User: The target is a BC1872 family protein from Cytobacillus.

Target sequence: MEVYEINRLVGEKVLQWEWRESLDSWVSKIGEGHVYVVADHTFSPATKVQDAWVVVNKLNEMGFRTLIKTCGKHTKGVIEGTAQEGDWLVNTMNENLDFKVTYPVYAKSAPLAICLSALKAVGCELSA

Starting minibinder: MDLEEKAIKVMLVLLKRKGKDGAFIADIKKTKDGDVIVRDEDGSIEFQMPEEEFEEFAEEVLSQ

Here is the predicted structure of the unmutated complex.
């Protein structure tokens, strides 16, 4: 999945912004006649920590809790060989249910891990 | 293109010319008298004019 695809999915699925092709921008209605506008070239949560923090804040507003850490030699994913020392672990936790559901992701950067964990959290479907 | 989308597009151009690209909040209204009011939260953009004049203004801005 390419960076621009992750950014678009984050904008639409996590931030609940509407992509407007004619504007090359995301748009979010925040009141009657009040519109939040974000130009495409200025928002890259998968690569920029500043933009990824917008995602973290949104998750917090939605009732998710976010754990962000670097991986060490004792981190489970490093022991199991699915991650390396210095990788990032982000775990988005849904505490809106009667019990906690978690969406851990290992990635090479914090912005990427934040975005992928957030996308899992909002697109995770409970098995029937 | 509806009025809201056209106004946003005009704002994107005008803010970029002012060196203010990125995110902004737009306030876009049409009065009962037929005026269009457009402003951003920071006050960098603020105008009010009859809708017919806005259409001509928008065409000029967007043609550049």
């Amino acid at each position: 999945m390419e960076v621009y695809e992750i950014n678009r999915l984050v904008g639409e699925k996590v931030l609940q912004w509407e992509w407007r092709e004619s504007l090359d921008s995301w748009v979010s209605k925040i009141g009657e006649g009040h519109v939040y506008v974000v130009a495409d070239h200025t928002f890259s949560p998968a690569t920029k920590v500043q933009d990824a923090w917008v995602v973290v804040n949104k998750l917090n507003e939605m009732g998710f809790r976010t754990l962000i850490k670097t991986c060490g030699k004792h981190t489970k994913g490093v022991i199991e060989g699915t991650a390396q020392e210095g990788d990032w672990l982000v775990n988005t936790m849904n505490e809106n249910l009667d019990f906690k559901v978690t969406y851990p992701v290992y990635a090479k950067s914090a912005p990427l891990a934040i975005c992928l964990s957030a996308l899992k959290a909002v697109g995770c479907e409970l098995s029937a | 293109m509806d009025l809201e989308e056209k106004a946003i597009k005009v704002m994107l151009v005008l803010l970029k010319r002012k060196g203010k690209d990125g995110a902004f909040i737009a306030d876009i209204k049409k009065t009962k008298d037929g005026d269009v009011i457009v402003r951003d939260e920071d006050g960098s953009i603020e105008f009010q004019m009859p809708e017919e004049e806005f259409e001509e203004f928008a065409e000029e801005v967007l043609s550049q």

Advisor: Every structure and binding effect described here comes from computation, not experiment.

User: In round one, does the binder's A23F variant bind more tightly than the parent sequence?

Advisor: No, predicted binding is weaker. Ala23, on the binder's first strand, rests against target Tyr36 and Val38. Phenylalanine keeps both and reaches target Phe43, so contacts alone don't explain the loss; the rigid ring may fit awkwardly.

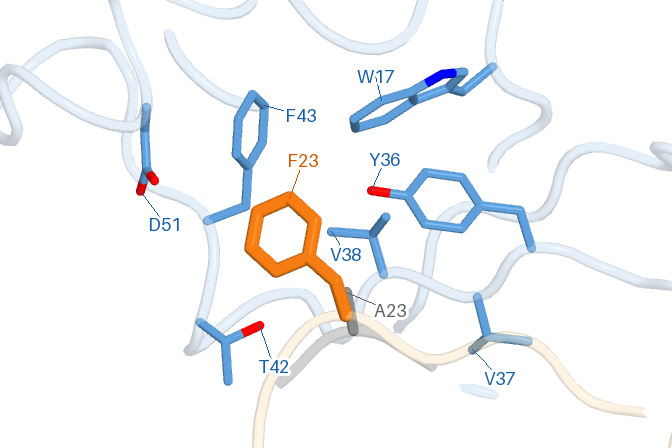
A23F near target Tyr36, Val38 and Phe43, with the old side chain gray, the new one orange and target residues blue. Throughout, dashed lines are the polar contacts of just the one model drawn; the description keeps to bonds found in a majority of the models.

User: In what direction would E4K with I28T move binding?

Advisor: Sharply downward in the prediction, with no reliable pose. Glu4, in the binder's first helix, forms salt bridges with target Arg20 and Lys29, while Ile28 makes a backbone hydrogen bond to target Gly33. Lysine may be repelled by those positive charges, though threonine could also contribute.

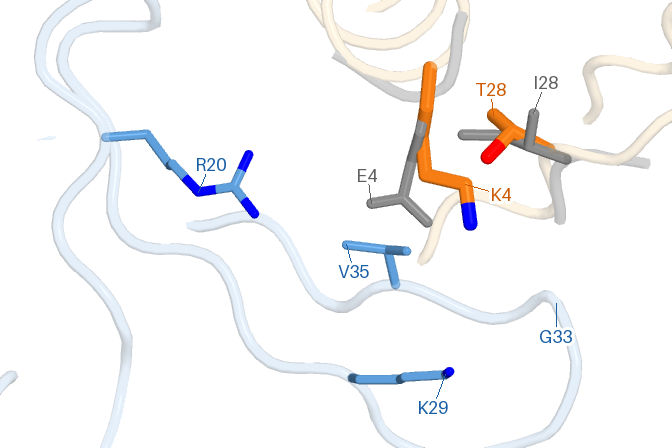
E4K and I28T with target Arg20, Lys29, Gly33 and Val35.

User: Would V13A bind better or worse than the parent sequence?

Advisor: Neither; predicted binding is about the same. Neither side chain at this helix position makes lasting contact with the target. Val13 stays.

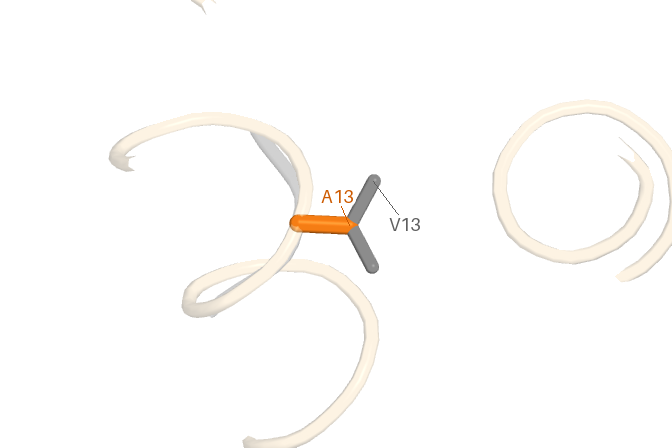
V13A, with no target residue close enough to draw.

User: How do L12R and A26I together affect the bound state?

Advisor: They are predicted to destabilise it. Helix residue Leu12 only grazes target Leu23, Ser25, Val37 and Ala39; arginine hydrogen-bonds to Ser25 and the Leu23 backbone. Ile26 keeps alanine's backbone bond to target Val35. A charge beside nonpolar residues may be costly, but the two effects can't be separated.

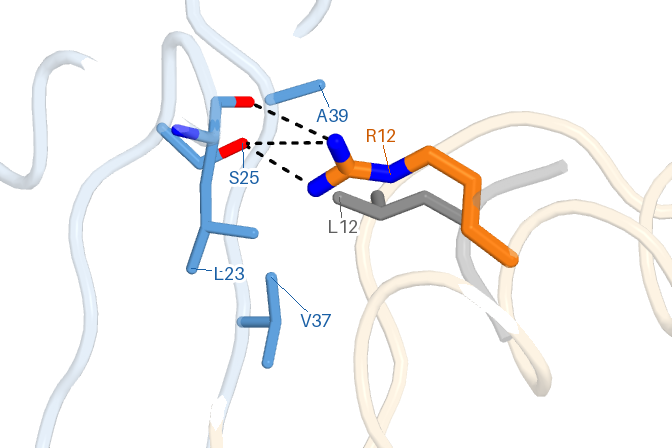
L12R with target Leu23, Ser25, Val37 and Ala39.

User: I'm tempted to drop E4W with E5K. Would I miss a better binder?

Advisor: No, predicted binding falls steeply, and the pose becomes uncertain. Tryptophan cannot form Glu4's salt bridges. Lysine replaces Glu5, which hydrogen-bonds to target Ser22 and touches Leu23. Losing two acids near target Arg20 is a plausible cause.

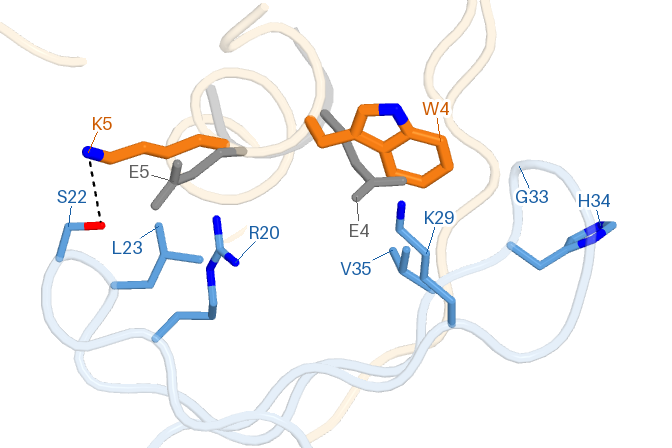
E4W and E5K near target Arg20, Ser22, Leu23 and Lys29.

User: Does E4Q with F24V tighten binding?

Advisor: No, modelled binding weakens. Neutral Gln4 loses the salt bridges and only brushes target Arg20 and Val35. Val24, on the strand, retains the backbone bond to target Val37 but loses phenylalanine's packing against it. Either loss could matter.

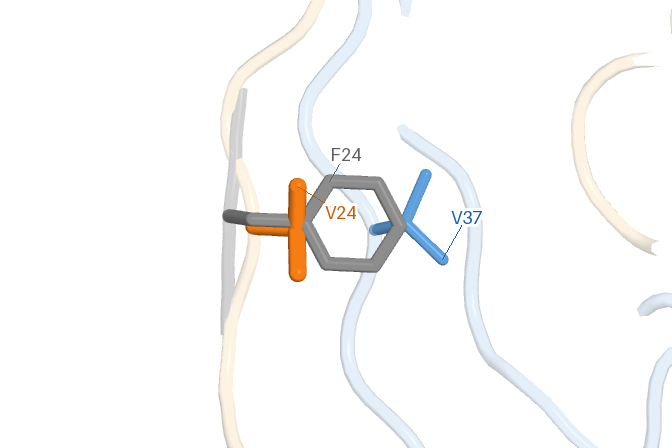
F24V beside target Val37.

User: Which way would E5P with I28V move binding?

Advisor: Downward, by prediction. Pro5 gives up the hydrogen bond to target Ser22 and most contact with Leu23, while Val28 preserves the backbone bond to target Gly33. Binder Glu4 also loses its bridge to target Arg20, perhaps because proline disturbs the helix.

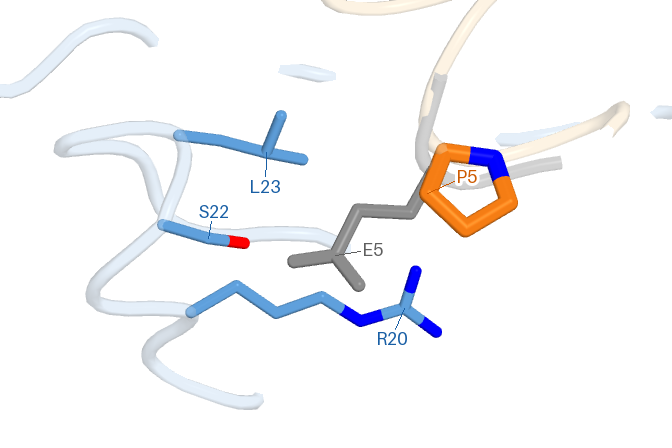
E5P with target Arg20, Ser22 and Leu23.

User: Would D21Q with A26N bind better or worse?

Advisor: Worse than the parent sequence, as modelled. Loop residue Asp21 hydrogen-bonds to target His41, whereas glutamine merely skims His41 and Thr42. Asn26 keeps the backbone bond to target Val35 but puts a polar group near valines. Both are possible costs.

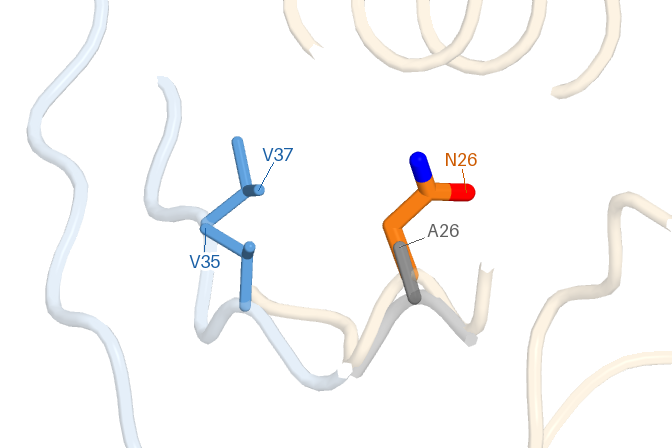
A26N with target Val35 and Val37.

User: What does I8F do to the bound state?

Advisor: It is predicted to destabilise it greatly, leaving no dependable pose. Ile8 nestles from the helix against target Leu23 and Val37. An aromatic ring is probably too bulky for that space.

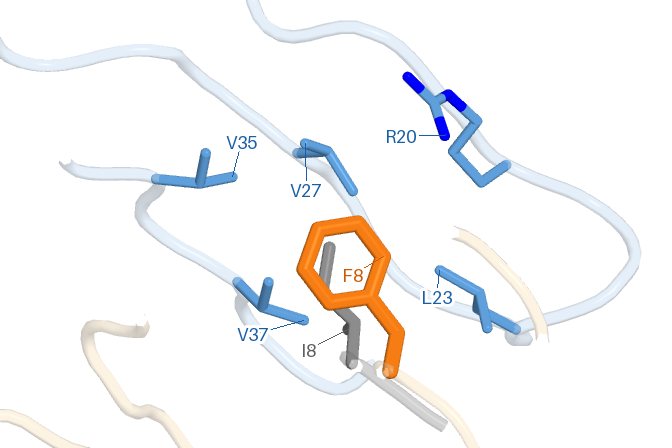
I8F among target Arg20, Leu23, Val27, Val35 and Val37.

User: Would skipping E5S with D40V mean missing a better binder?

Advisor: Yes, predicted binding improves, and this becomes the parent sequence. The smaller Ser5 hydrogen-bonds to target Arg20 instead of Ser22 and still touches Leu23. Binder Ile8 gains target Val27, and binder Ile25 trades target Ile30 for Tyr36. Position 40, on the binder's second strand, has no consistent target contact either way, but neither mutation is tested alone.

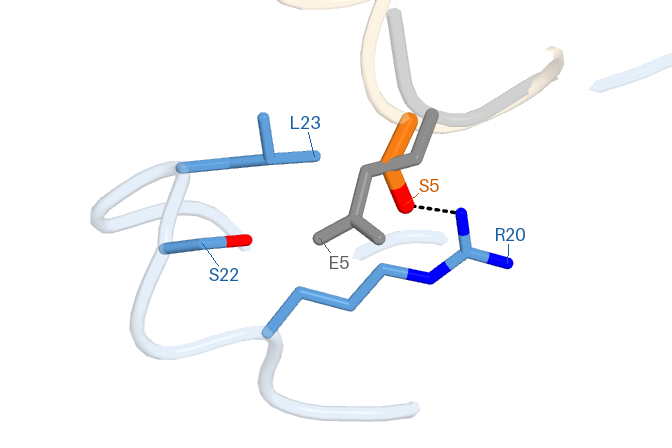
E5S with target Arg20, Ser22 and Leu23.

User: Does D21E bind more tightly than this new parent sequence?

Advisor: No, predicted binding is essentially unchanged. The longer acid keeps the hydrogen bond to target His41, though not aspartate's packing against it. Asp21 remains.

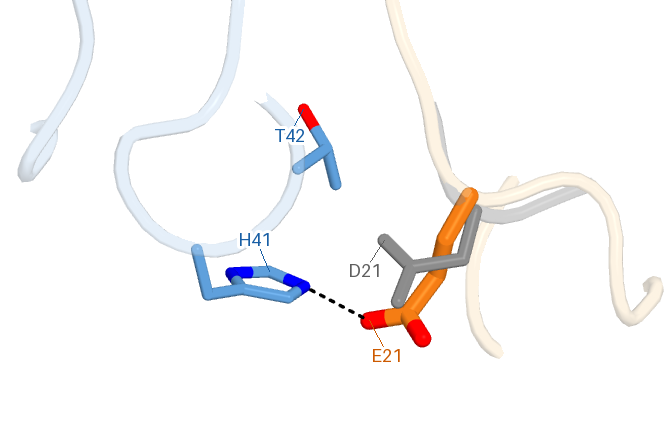
D21E with target His41 and Thr42.

User: In what direction would G22F move binding?

Advisor: The prediction points downward. Loop residue Gly22 hardly meets target Val37 and Thr42. Phenylalanine touches target Ala39, His41 and Thr42 and gains a backbone bond to Ala39. However, binder Asp21 loses target His41, and binder Ala23 loses target Tyr36. The loop may need glycine's flexibility.

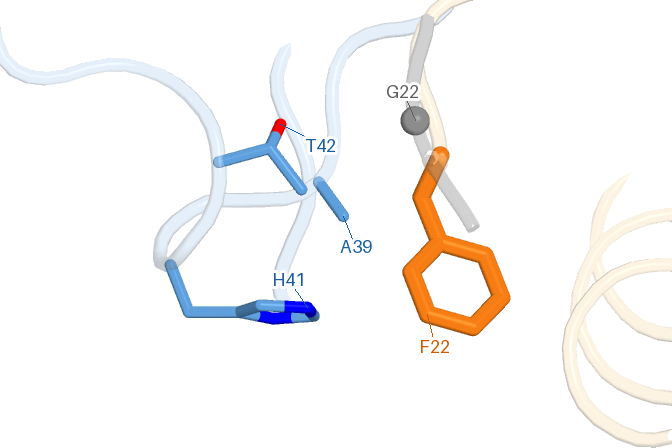
G22F with target Ala39, His41 and Thr42.

User: Would F24I bind better or worse?

Advisor: Worse, according to the model. Like valine earlier, isoleucine keeps the backbone bond to target Val37 without the ring's packing. Binder Leu12 picks up contact with that valine, while binder Ala23 loses target Val38. Shorter, branched side chains seem to fill this space less well.

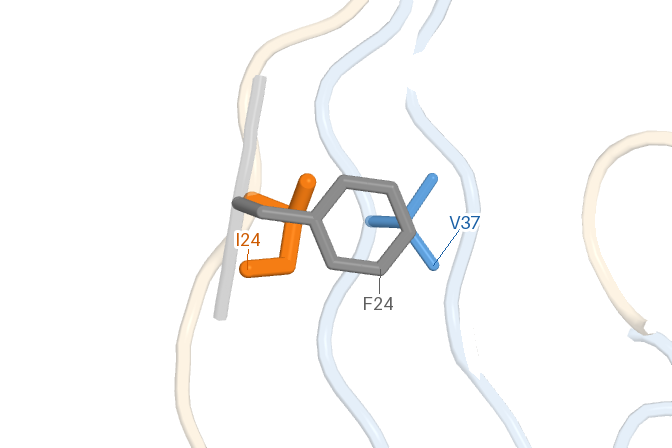
F24I beside target Val37.

User: How would you characterise the impact of E4R with I8M?

Advisor: The modelled complex is strongly destabilised. Arg4 loses both salt bridges and just grazes target Gly33, and binder Ser5 loses target Leu23. Met8 retains isoleucine's contacts with target Leu23, Val27, Val35 and Val37, so charge reversal is the likelier cause, though it isn't isolated.

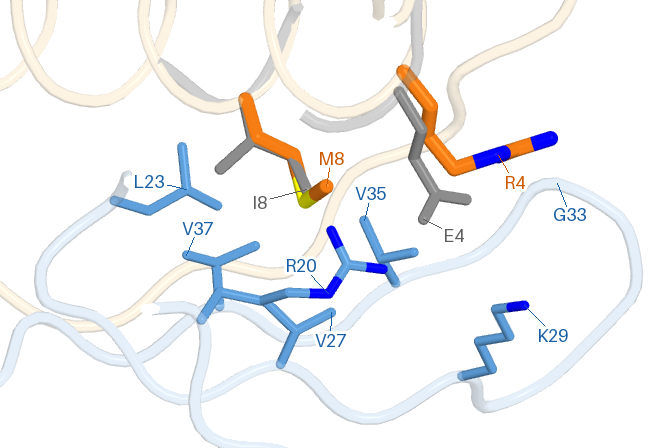
I8M and E4R with target Arg20, Leu23, Val27, Lys29, Val35 and Val37.

User: If I leave out I25Y, do I miss a better binder?

Advisor: No, it is expected to bind about equally well. Strand residue Ile25 lies against target His34 and Tyr36. Tyrosine adds target Ile30 without evident benefit, so isoleucine stays.

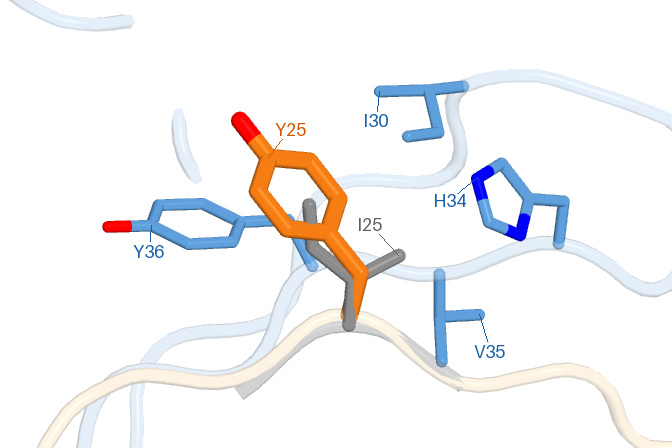
I25Y with target Ile30, His34 and Tyr36.

User: Does A26E give tighter binding?

Advisor: No, predicted binding is far weaker, with no trustworthy pose. Ala26 pairs through its backbone with target Val35. Glutamate may bury a charge where the strands meet. Isoleucine and asparagine here also appear in poorer variants, which suggests limited room, although both come with other mutations.

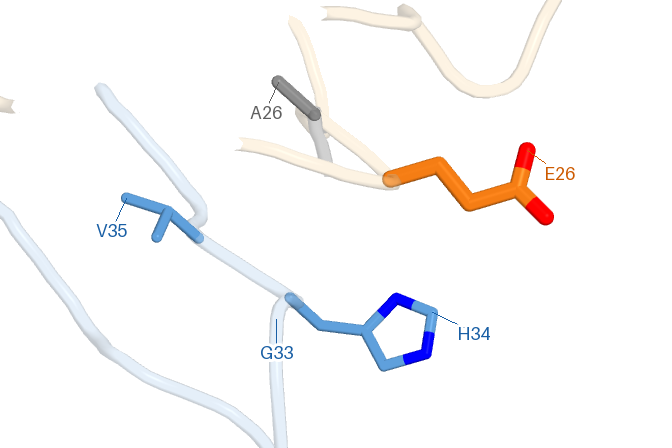
A26E with target Gly33, His34 and Val35.

User: Where would E4P with S5W take binding?

Advisor: Steeply downward, as computed. Pro4 loses the salt bridges and all sustained target contact. Trp5 lies against target Arg20, Leu23 and Val27 but lacks serine's hydrogen bond. Despite some new contacts elsewhere, binder Ile8 loses target Val27 and Val37, and binder Phe24 stops packing against Val37. The pair may unseat the helix.

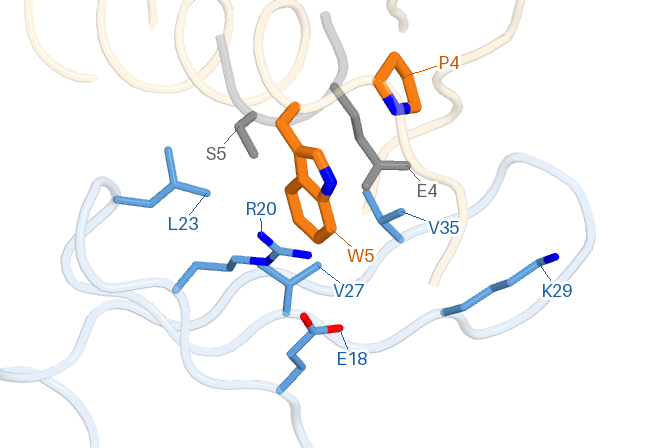
S5W and E4P with target Arg20, Leu23, Val27 and Lys29.

User: Would A23I bind better or worse than the parent sequence?

Advisor: Better in the prediction, so it is carried forward. Where alanine touches target Tyr36 and Val38, isoleucine meets Ala39 and Phe43, and the pose shifts. Binder Glu4 gains a hydrogen bond to target Tyr36, and binder Ile8 moves from target Val37 to Val38. Binder Ser5 loses target Leu23, and binder Asp21 loses its bond to target His41. Phenylalanine also reaches target Phe43, so the gain may reflect isoleucine's shape and the new pose.

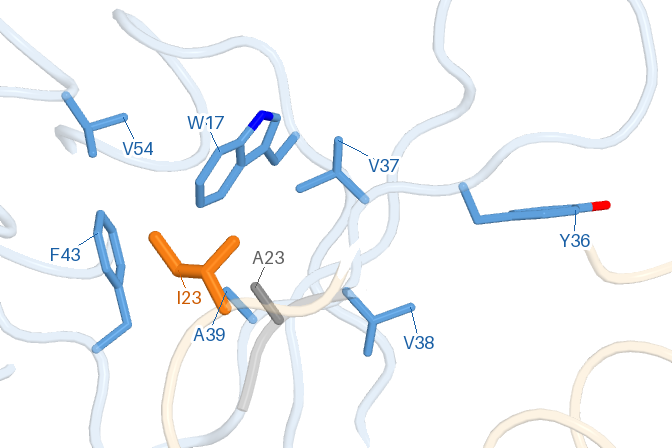
A23I with target Tyr36, Val38, Ala39 and Phe43.

User: Which design comes out best overall?

Advisor: The one carrying E5S, D40V and A23I. It is predicted to bind far better than the start, with a confidently modelled interface.

Its sequence is: MDLESKAIKVMLVLLKRKGKDGIFIADIKKTKDGDVIVRVEDGSIEFQMPEEEFEEFAEEVLSQ

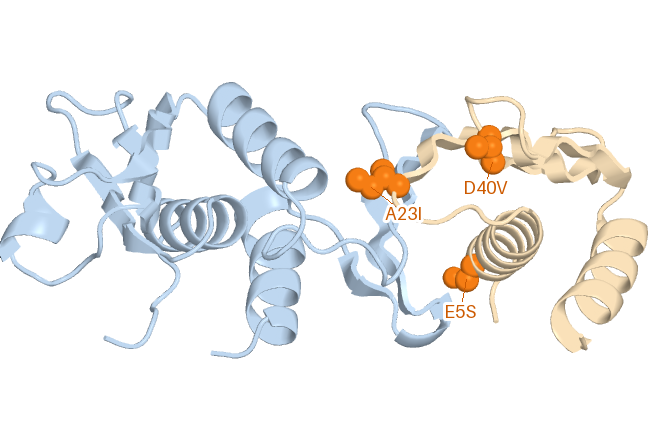
The whole final complex, with the target pale blue, the binder pale orange and the changed side chains as orange spheres.

User: What does this target want from a binder?

Advisor: The predictions favor a strand paired along the target's own, with a helix packed alongside. In the best design, binder Gly22, Phe24, Ala26 and Ile28 make backbone bonds to target Asp40, Val38, Tyr36 and His34, respectively. Pairing along the strand has slipped one residue from the start, so the earlier mutations are untested in this pose.

On the strand and its preceding loop, the predictions favor glycine at 22, isoleucine at 23 against target Ala39 and Phe43, an aromatic ring at 24 and alanine at 26. On the helix, they favor an acid at 4 facing target Arg20, though that position never changes alone, and serine at 5, in combination with Val40. Aliphatic Ile8, Met11 and Leu12 cover target Val38, with Ile8 also reaching target Leu23 and Val27.

They disfavor phenylalanine at 8, 22 or 23, isoleucine at 24, glutamate at 26 and, less certainly, positive charge at 4 or proline early in the helix. Extra contacts alone do not guarantee better predicted binding.